An isoleucine surrounded by acids is the landmark of this site. The target is acyl carrier protein from Helicobacter, the small protein that carries growing fatty acid chains during their synthesis. The binder is a nanobody, numbered here sequentially along its chain. Both the structures and the binding effects described below are computed; nothing has been measured in a laboratory.

Target sequence: MEIVEKLFQEIGREDVTRDMEDLLEDGIIDSVDVIAFLSAAEKYYNKPISADFIEFDSFSNFANIRAMLDRALQGQ
Starting nanobody: EVQLVESGGGLVQAGGSLGLSCSASGLTSRISVMGWYRQAPGKQREFVARISNRGRTKYADTVKGRFTISRDNAKNTVYLQMNSLKPEDTAVYYCSSLVRYSGEYWGQGTLVTVSS

In silico complex, binder last:
């Protein structure tokens, strides 16, 4: 199971799938979901995730979310 | 649960126009995106157009400039205005919706036939 998919499942958003686009832009997810997702990611990796790695399109799709996570975790 | 009912399909001459509608019922407050897909006989279903609950739209390249999607949030209804129709647009058109926490729902489809 891909890690982004797992983290969405952890926050109760099993309905968000890897083929979806424009997640935040189209309201499929909202700011509460983003905060929950980042909290779940911090618990999973046992590392803080700085908002400095979040760009305007970081939560548009799974690829962008994964790229944001990779940047945040490599910079630590 | 969300139920989707399409209407407006039929037979139309090439170059003509046709409007489709799709009404949603049930837990409609959770609908984030509604859209249209189509499937020609023997082909895979393909994306046509979608519209978010905030009015953002996206179209397949094959229909840009000819098709317009719109939405009446008070009626939970999405419309697809199809202009400059071609025989290649012949397909069963399916309404879809993304429902938060529940996933994707589909209508039964409405047939559009474009004759030359």
């Amino acid at each position: 199971m891909e890690i982004v998919e797992k983290l969405f499942q952890e926050i109760g958003r099993e309905d968000v799938t890897r083929d979806m686009e424009d997640l935040l832009e189209d309201g499929i997810i909202d700011s509460v979901d983003v905060i929950a997702f980042l909290s779940a990611a911090e618990k999973y990796y046992n590392k803080p995730i700085s908002a400095d790695f979040i760009e305007f399109d970081s939560f548009s799709n799974f690829a962008n979310i994964r790229a944001m996570l990779d940047r945040a975790l490599q910079g630590q | 649960e969300v139920q989707l009912v399409e209407s407006g399909g039929g037979l139309v001459q090439a170059g003509g126009s046709l409007g489709l509608s799709c009404s949603a019922s049930g837990l409609t407050s959770r609908i984030s995106v509604m859209g249209w897909y189509r499937q020609a006989p023997g082909k895979q279903r393909e994306f046509v157009a979608r519209i978010s609950n905030r009015g953002r739209t996206k179209y397949a390249d094959t229909v840009k400039g000819r098709f317009t999607i719109s939405r009446d949030n008070a009626k939970n209804t999405v419309y697809l205005q199809m202009n400059s129709l071609k025989p290649e647009d012949t397909a069963v058109y399916y309404c879809s919706s993304l429902v938060r926490y529940s996933g994707e729902y589909w209508g039964q489809g409405t047939l559009v036939t474009v004759s030359s």

The landmark is the target's Ile28. Near it lie the target's Met20 and Gly27, and around them a crowd of acids: Asp15, Asp19, Glu21, Asp22, Glu25, Asp26, Asp30 and Asp33. The target's Arg13 is the lone basic residue. In the starting model, the binder's Ser32, Val33 and Leu98 lie against Ile28, and Leu98 also reaches Met20. Binder Arg50, Arg56 and Arg100 form salt bridges with the acids, while Tyr101 rests on Arg13 and its backbone hydrogen-bonds to Asp15. This starting design is the first incumbent.

## Variant 1: Ser32→Lys

What happens when Ser32, in the binder's CDR1, becomes a long, positively charged lysine?

Prediction: The calculation rates the mutation as neutral, and the incumbent stays. Ser32 touches the target's Ile28; Lys32 touches Gly27 as well, while neighboring Val33 shifts from Ile28 to Asp26. Lysine forms no salt bridge here, which may be why its charge brings no gain.

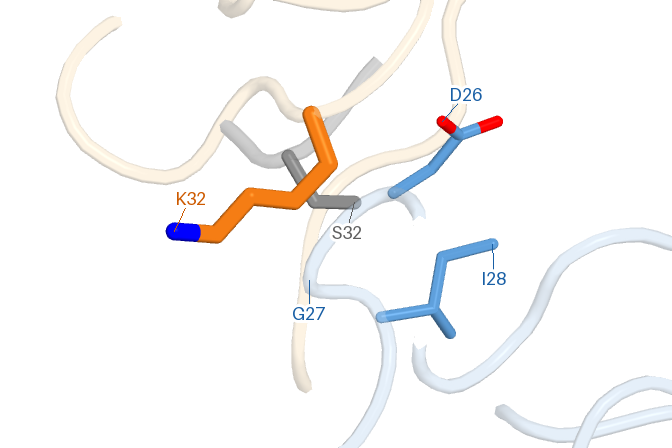
Ser32→Lys, with the old side chain in gray, the new one in orange and the target's Asp26, Gly27 and Ile28 in blue. These views use one predicted model apiece and draw its polar contacts as dashes; the text follows the consensus of the predictions, so the two can differ.

## Variant 2: Leu98→Ile

Does it matter if Leu98, in CDR3, is exchanged for isoleucine, its equal in size but branched differently?

Prediction: The mutation is predicted to improve binding, and it is carried forward. Both side chains pack against the target's Met20 and Ile28. Val33 gains contact with Asp26, while Arg56 gives up its packing on Glu25. These contacts do not clearly explain the gain; a better fit of the branched side chain is one possible inference.

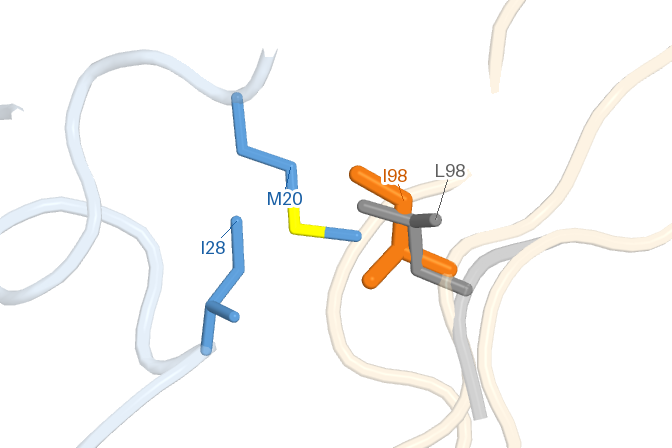
Leu98→Ile beside the target's Met20 and Ile28.

## Variant 3: Arg56→Asp

With Ile98 now in the incumbent, what follows from reversing the charge at Arg56, in CDR2?

Prediction: The mutation is strongly disfavored by the calculation, so the incumbent stays. Arg56 forms salt bridges with the target's Asp22 and Asp26. With Asp56 the model settles on no reliable binding arrangement. The likely reason is repulsion, since an acid now faces acids.

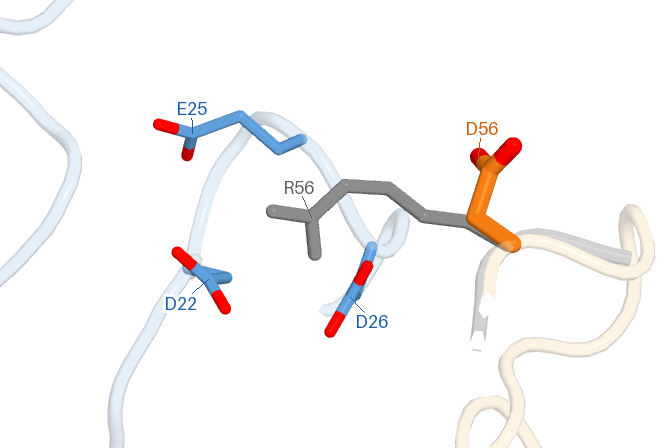
Arg56→Asp, shown with the target's Asp22, Glu25 and Asp26.

## Variant 4: Arg56→Tyr

Could a large aromatic side chain stand in for Arg56?

Prediction: Binding is predicted to be severely impaired, and Arg56 is kept. Its salt bridges to the target's Asp22 and Asp26 have no replacement that can be read, because the model with Tyr56 is not placed with confidence. Tyrosine has size and a polar hydroxyl but no positive charge, which is probably what the acids call for.

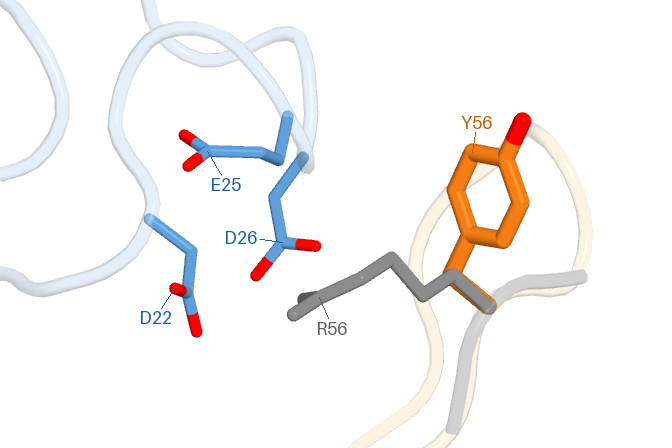
Arg56→Tyr near the target's Asp22, Glu25 and Asp26.

## Variant 5: Ser52→Lys

If positive charge suits an acidic surface, is lysine welcome at Ser52, also in CDR2?

Prediction: No; the calculation disfavors this mutation by a wide margin, and the incumbent remains. Ser52 sits against the target's Asp26, but the lysine variant yields no dependable pose. Lysine is much larger than serine, so crowding may outweigh any benefit of its charge.

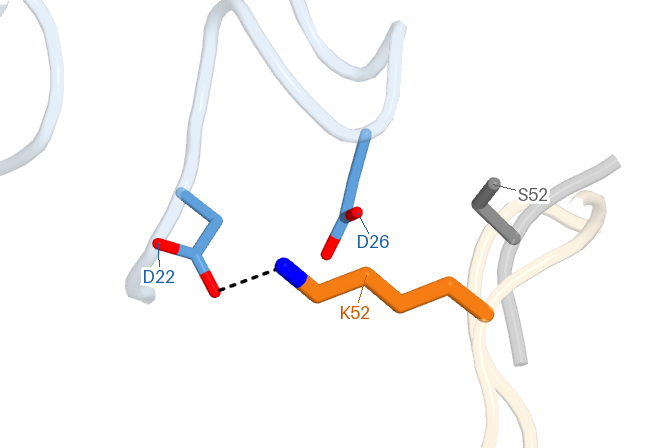
Ser52→Lys, with the target's Asp22 and Asp26.

## Variant 6: Arg56→Ile

What if Arg56 becomes a purely greasy isoleucine?

Prediction: This variant is predicted to bind far worse and is not carried forward. The salt bridges to the target's Asp22 and Asp26 disappear, leaving Ile56 with only marginal contact to Glu25 and Asp26. An uncharged, nonpolar side chain presumably has little to offer these acids.

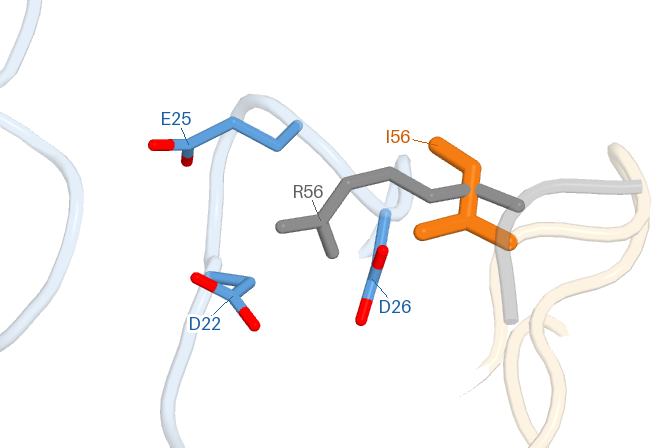
Arg56→Ile and the target's Asp22, Glu25 and Asp26.

## Variant 7: Arg56→Asn

Is a polar but neutral asparagine enough at Arg56?

Prediction: The mutation is disfavored by the calculation, plainly though not drastically, and the incumbent holds. Arg56 loses its salt bridges with the target's Asp22 and Asp26; the Asn56 side chain instead hydrogen-bonds to the backbone of Glu25. One neutral hydrogen bond probably does not make up for two charge pairs.

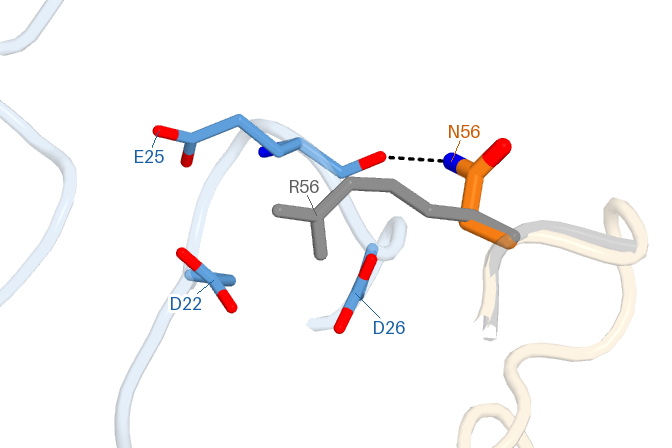
Arg56→Asn alongside the target's Asp22, Glu25 and Asp26.

## Variant 8: Ile98→Trp

Would more hydrophobic surface help at Ile98, in CDR3?

Prediction: Tryptophan is expected to impair binding greatly, so Ile98 stays. The isoleucine packs on the target's Met20 and Ile28, whereas no trustworthy pose emerges for the tryptophan variant. Its bulky ring system may simply be too large for the space.

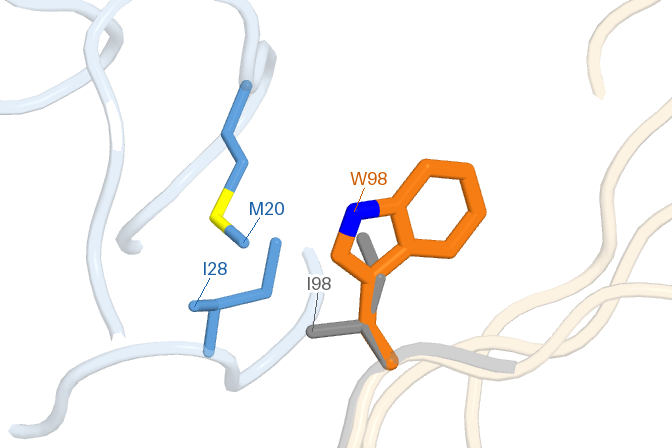
Ile98→Trp laid onto the earlier design's pose, with the target's Met20 and Ile28.

## Variant 9: Val33→Ile

Can Val33, in CDR1, take just one more carbon?

Prediction: Even this small mutation is strongly disfavored by the calculation, and the incumbent is unchanged. Val33 lies against the target's Asp26 and Ile28, but the Ile33 model is too uncertain to show where the new side chain goes. Tight packing around position 33 is a plausible reason, not an established one.

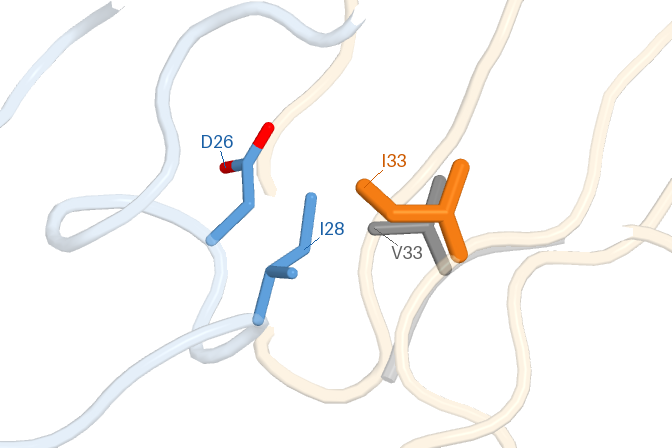
Val33→Ile, drawn with the target's Asp26 and Ile28.

## Variant 10: Ser32→Met

Lysine is neutral at Ser32; what about methionine, long and flexible but uncharged?

Prediction: Methionine is predicted to improve binding and joins the incumbent beside Ile98. Ser32 touches the target's Ile28, while Met32 packs on Gly27. Binder Arg50 loses its salt bridge with Asp26, so the gain comes despite a lost charge pair. The larger nonpolar surface of methionine may account for it.

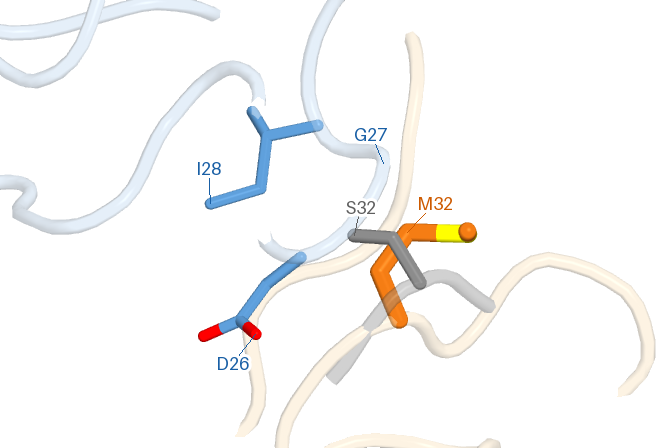
Ser32→Met near the target's Asp26, Gly27 and Ile28.

## Variant 11: Arg56→His

Does histidine, a smaller side chain that is sometimes charged, serve in place of Arg56?

Prediction: The loss is computed to be large, and arginine remains. Arg56 packs on the target's Asp22 and forms salt bridges with both Asp22 and Asp26; the histidine variant gives no confident arrangement to compare. Histidine is mostly neutral near physiological pH, so weaker charge pairing is a reasonable inference.

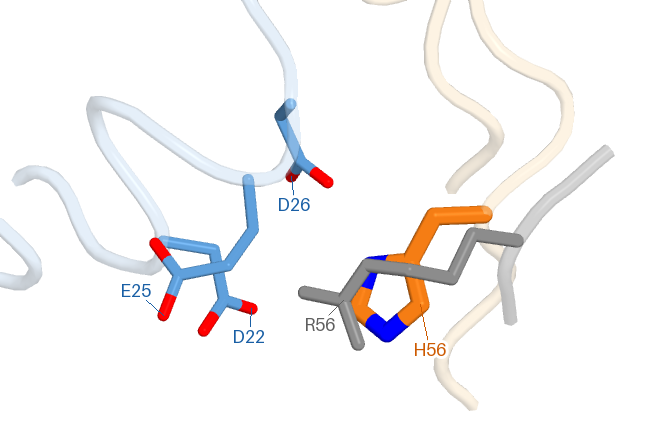
Arg56→His, with the target's Asp22, Glu25 and Asp26.

## Variant 12: Arg50→Asn

Is the other CDR2 arginine, Arg50, any easier to replace?

Prediction: It is not; the mutation is predicted to impair binding severely, and the incumbent stays. Arg50 packs on the target's Glu21 and pairs with Asp22, but Asn50 keeps no steady contact. Arg56 also loses its packing on Asp22. Asparagine is shorter and neutral, which probably explains much of the drop.

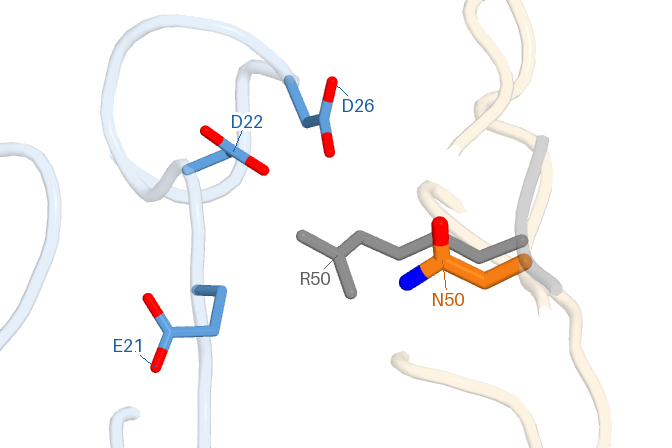
Arg50→Asn and the target's Glu21, Asp22 and Asp26.

## Variant 13: Glu104→Arg

What does a full charge reversal do at Glu104, in CDR3?

Prediction: This mutation is favored by the calculation and enters the incumbent, alongside Met32 and Ile98. Glu104 sits close to the target's Asp19, acid near acid; Arg104 forms a salt bridge with that same residue. Exchanging repulsion for attraction is the likely source of the gain.

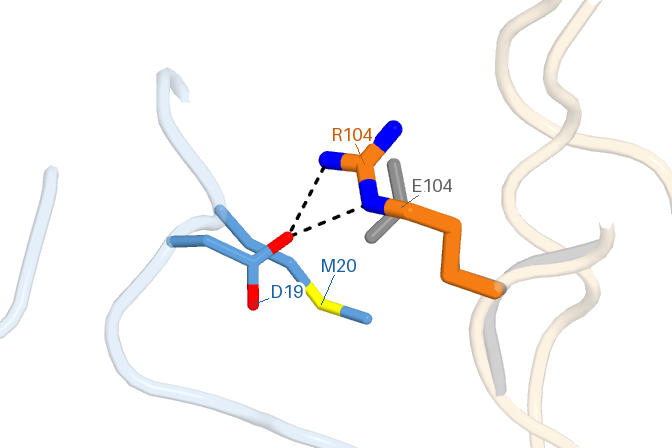
Glu104→Arg beside the target's Asp19 and Met20.

## Variant 14: Ser52→Ala

Lysine fails at Ser52; does trimming the side chain to alanine do better?

Prediction: Alanine is predicted to impair binding, by a plain margin, and serine is retained. Both residues pack on the target's Asp26, so the listed contacts do not explain the loss. Removing the polar hydroxyl may matter beside an acid, but that is only an inference.

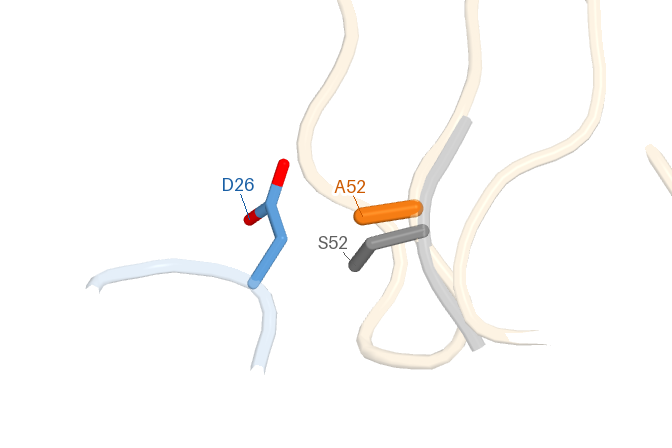
Ser52→Ala next to the target's Asp26.

## Variant 15: Thr57→Ile

What does a greasier side chain do at Thr57, in CDR2?

Prediction: Very little; the calculation places the variant level with the incumbent, which stays. Neither Thr57 nor Ile57 has a steady contact with the target, which fits the neutral result. Neighboring Arg56 loses its packing on Asp22, with no clear cost.

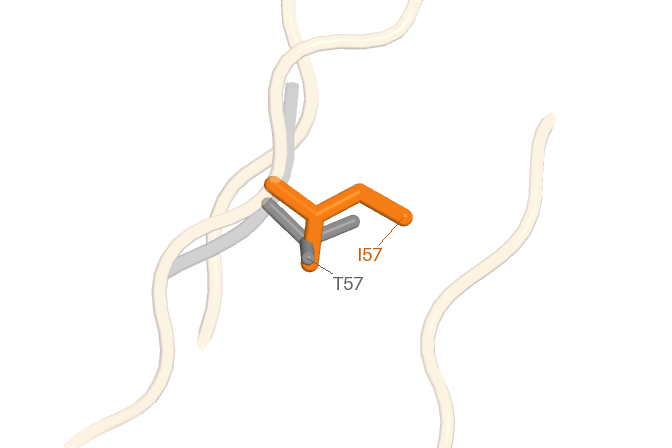
Thr57→Ile, where no target residue is close enough to be drawn.

## Variant 16: Arg54→Asn

Can Arg54, another CDR2 residue, become neutral without penalty?

Prediction: The mutation is disfavored by the calculation, so Arg54 remains. Arg54 makes no steady contact, whereas the Asn54 side chain hydrogen-bonds to the backbone of the target's Glu25. Arg56, however, loses its packing on Asp22. Losing a positive charge near so many acids may outweigh the new bond.

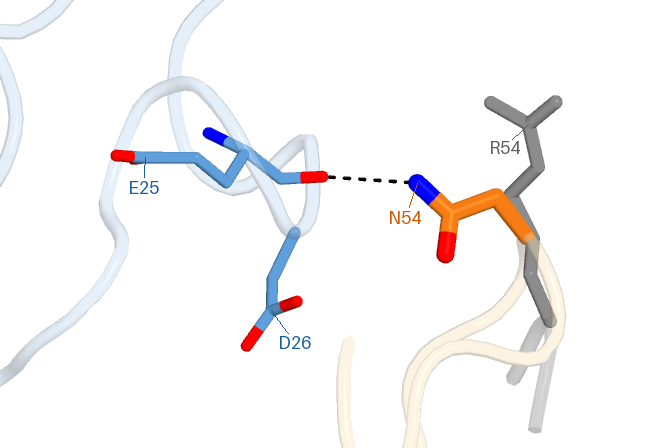
Arg54→Asn, with the target's Glu25 and Asp26.

## Variant 17: Arg56→Trp

Might the broadest aromatic side chain succeed at Arg56?

Prediction: Tryptophan is predicted to weaken binding heavily and is set aside. Arg56's packing on the target's Asp22 and its salt bridges with Asp22 and Asp26 give way to faint contact with Glu25 and Asp26. Arg50 gains a salt bridge with Asp26, yet this evidently does not compensate for the charge lost at position 56.

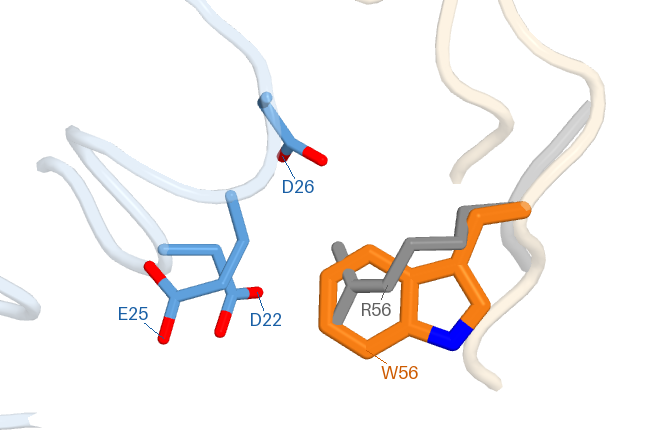
Arg56→Trp near the target's Asp22, Glu25 and Asp26.

## Variant 18: Asn53→Ile

How does the calculation respond when Asn53, in CDR2, turns hydrophobic?

Prediction: It barely responds: the variant and the incumbent come out about equal, and the incumbent is kept. Neither side chain holds a steady contact with the target, so a neutral result is unsurprising.

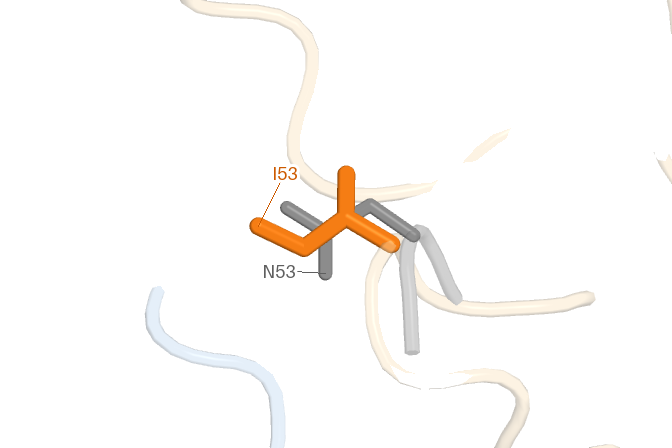
Asn53→Ile, with no target residue near enough to be drawn.

## Variant 19: Met32→Phe

If a larger nonpolar side chain suits position 32, does phenylalanine suit it too?

Prediction: Phenylalanine is strongly disfavored by the calculation, and Met32 stays. Methionine packs on the target's Gly27 and Ile28, but Phe32 keeps only Gly27. A rigid aromatic ring may adapt less well here than methionine's flexible chain.

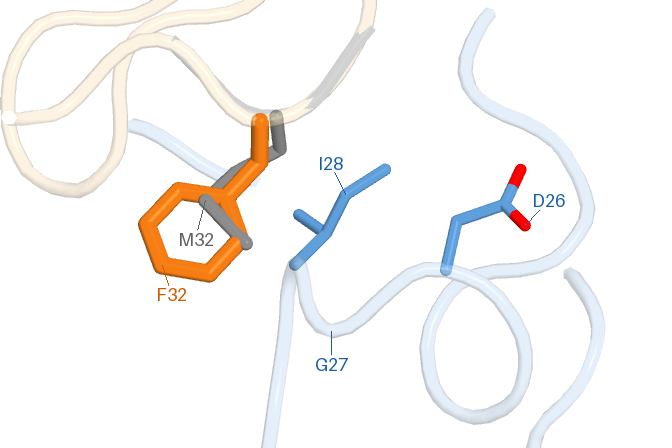
Met32→Phe, shown with the target's Asp26, Gly27 and Ile28.

## The resulting design

The overall best design carries Ser32→Met + Leu98→Ile + Glu104→Arg, and is predicted to bind far better than the starting nanobody. Its interface is modelled with confidence.

Final nanobody: EVQLVESGGGLVQAGGSLGLSCSASGLTSRIMVMGWYRQAPGKQREFVARISNRGRTKYADTVKGRFTISRDNAKNTVYLQMNSLKPEDTAVYYCSSIVRYSGRYWGQGTLVTVSS

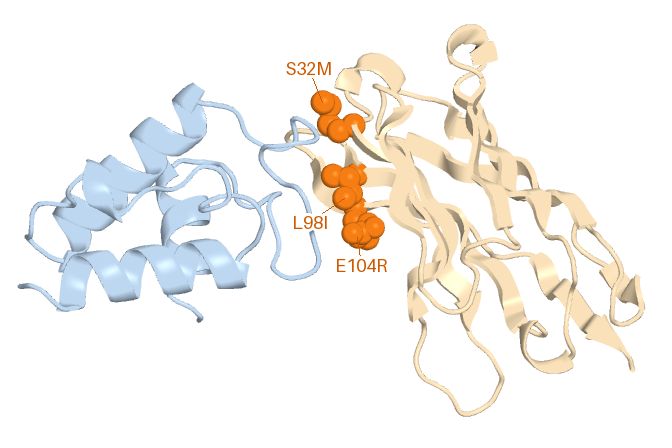
The whole final complex, with the target in pale blue, the binder in pale orange and the side chains that differ from the start as orange spheres.

## What this target wants from a binder

The predictions favor positive charge facing the target's acids. Arginine at binder position 56 pairs with Asp22 and Asp26, and all six replacements tried there are disfavored, asparagine less severely than the rest. Lysine is untested there. Arg50 pairs with Asp22, and asparagine is a poor substitute. At position 104, arginine opposite Asp19 is favored over glutamate, though the trial cannot separate gaining a positive charge from losing a negative one. Arg54 is preferred over asparagine even without a steady contact.

Around Ile28, the predictions favor nonpolar side chains of the right size. Position 98 does best with isoleucine, better than leucine and far better than tryptophan. Position 32 favors methionine over serine, while lysine is neutral against serine and phenylalanine is poor. Valine at 33 does not tolerate even isoleucine.

Small and polar suits position 52, where serine outranks both alanine and lysine. Positions 53 and 57 touch nothing steadily and accept isoleucine without clear gain or loss. Lys58, Arg100 and Tyr101 also contact the target, but no variant tests them.

What to avoid, then, is acid facing acid, neutral replacements for the pairing arginines, and extra bulk in the tight spots. Positive charge is no cure-all either: it helps where it meets an acid and the space allows, not wherever it is placed.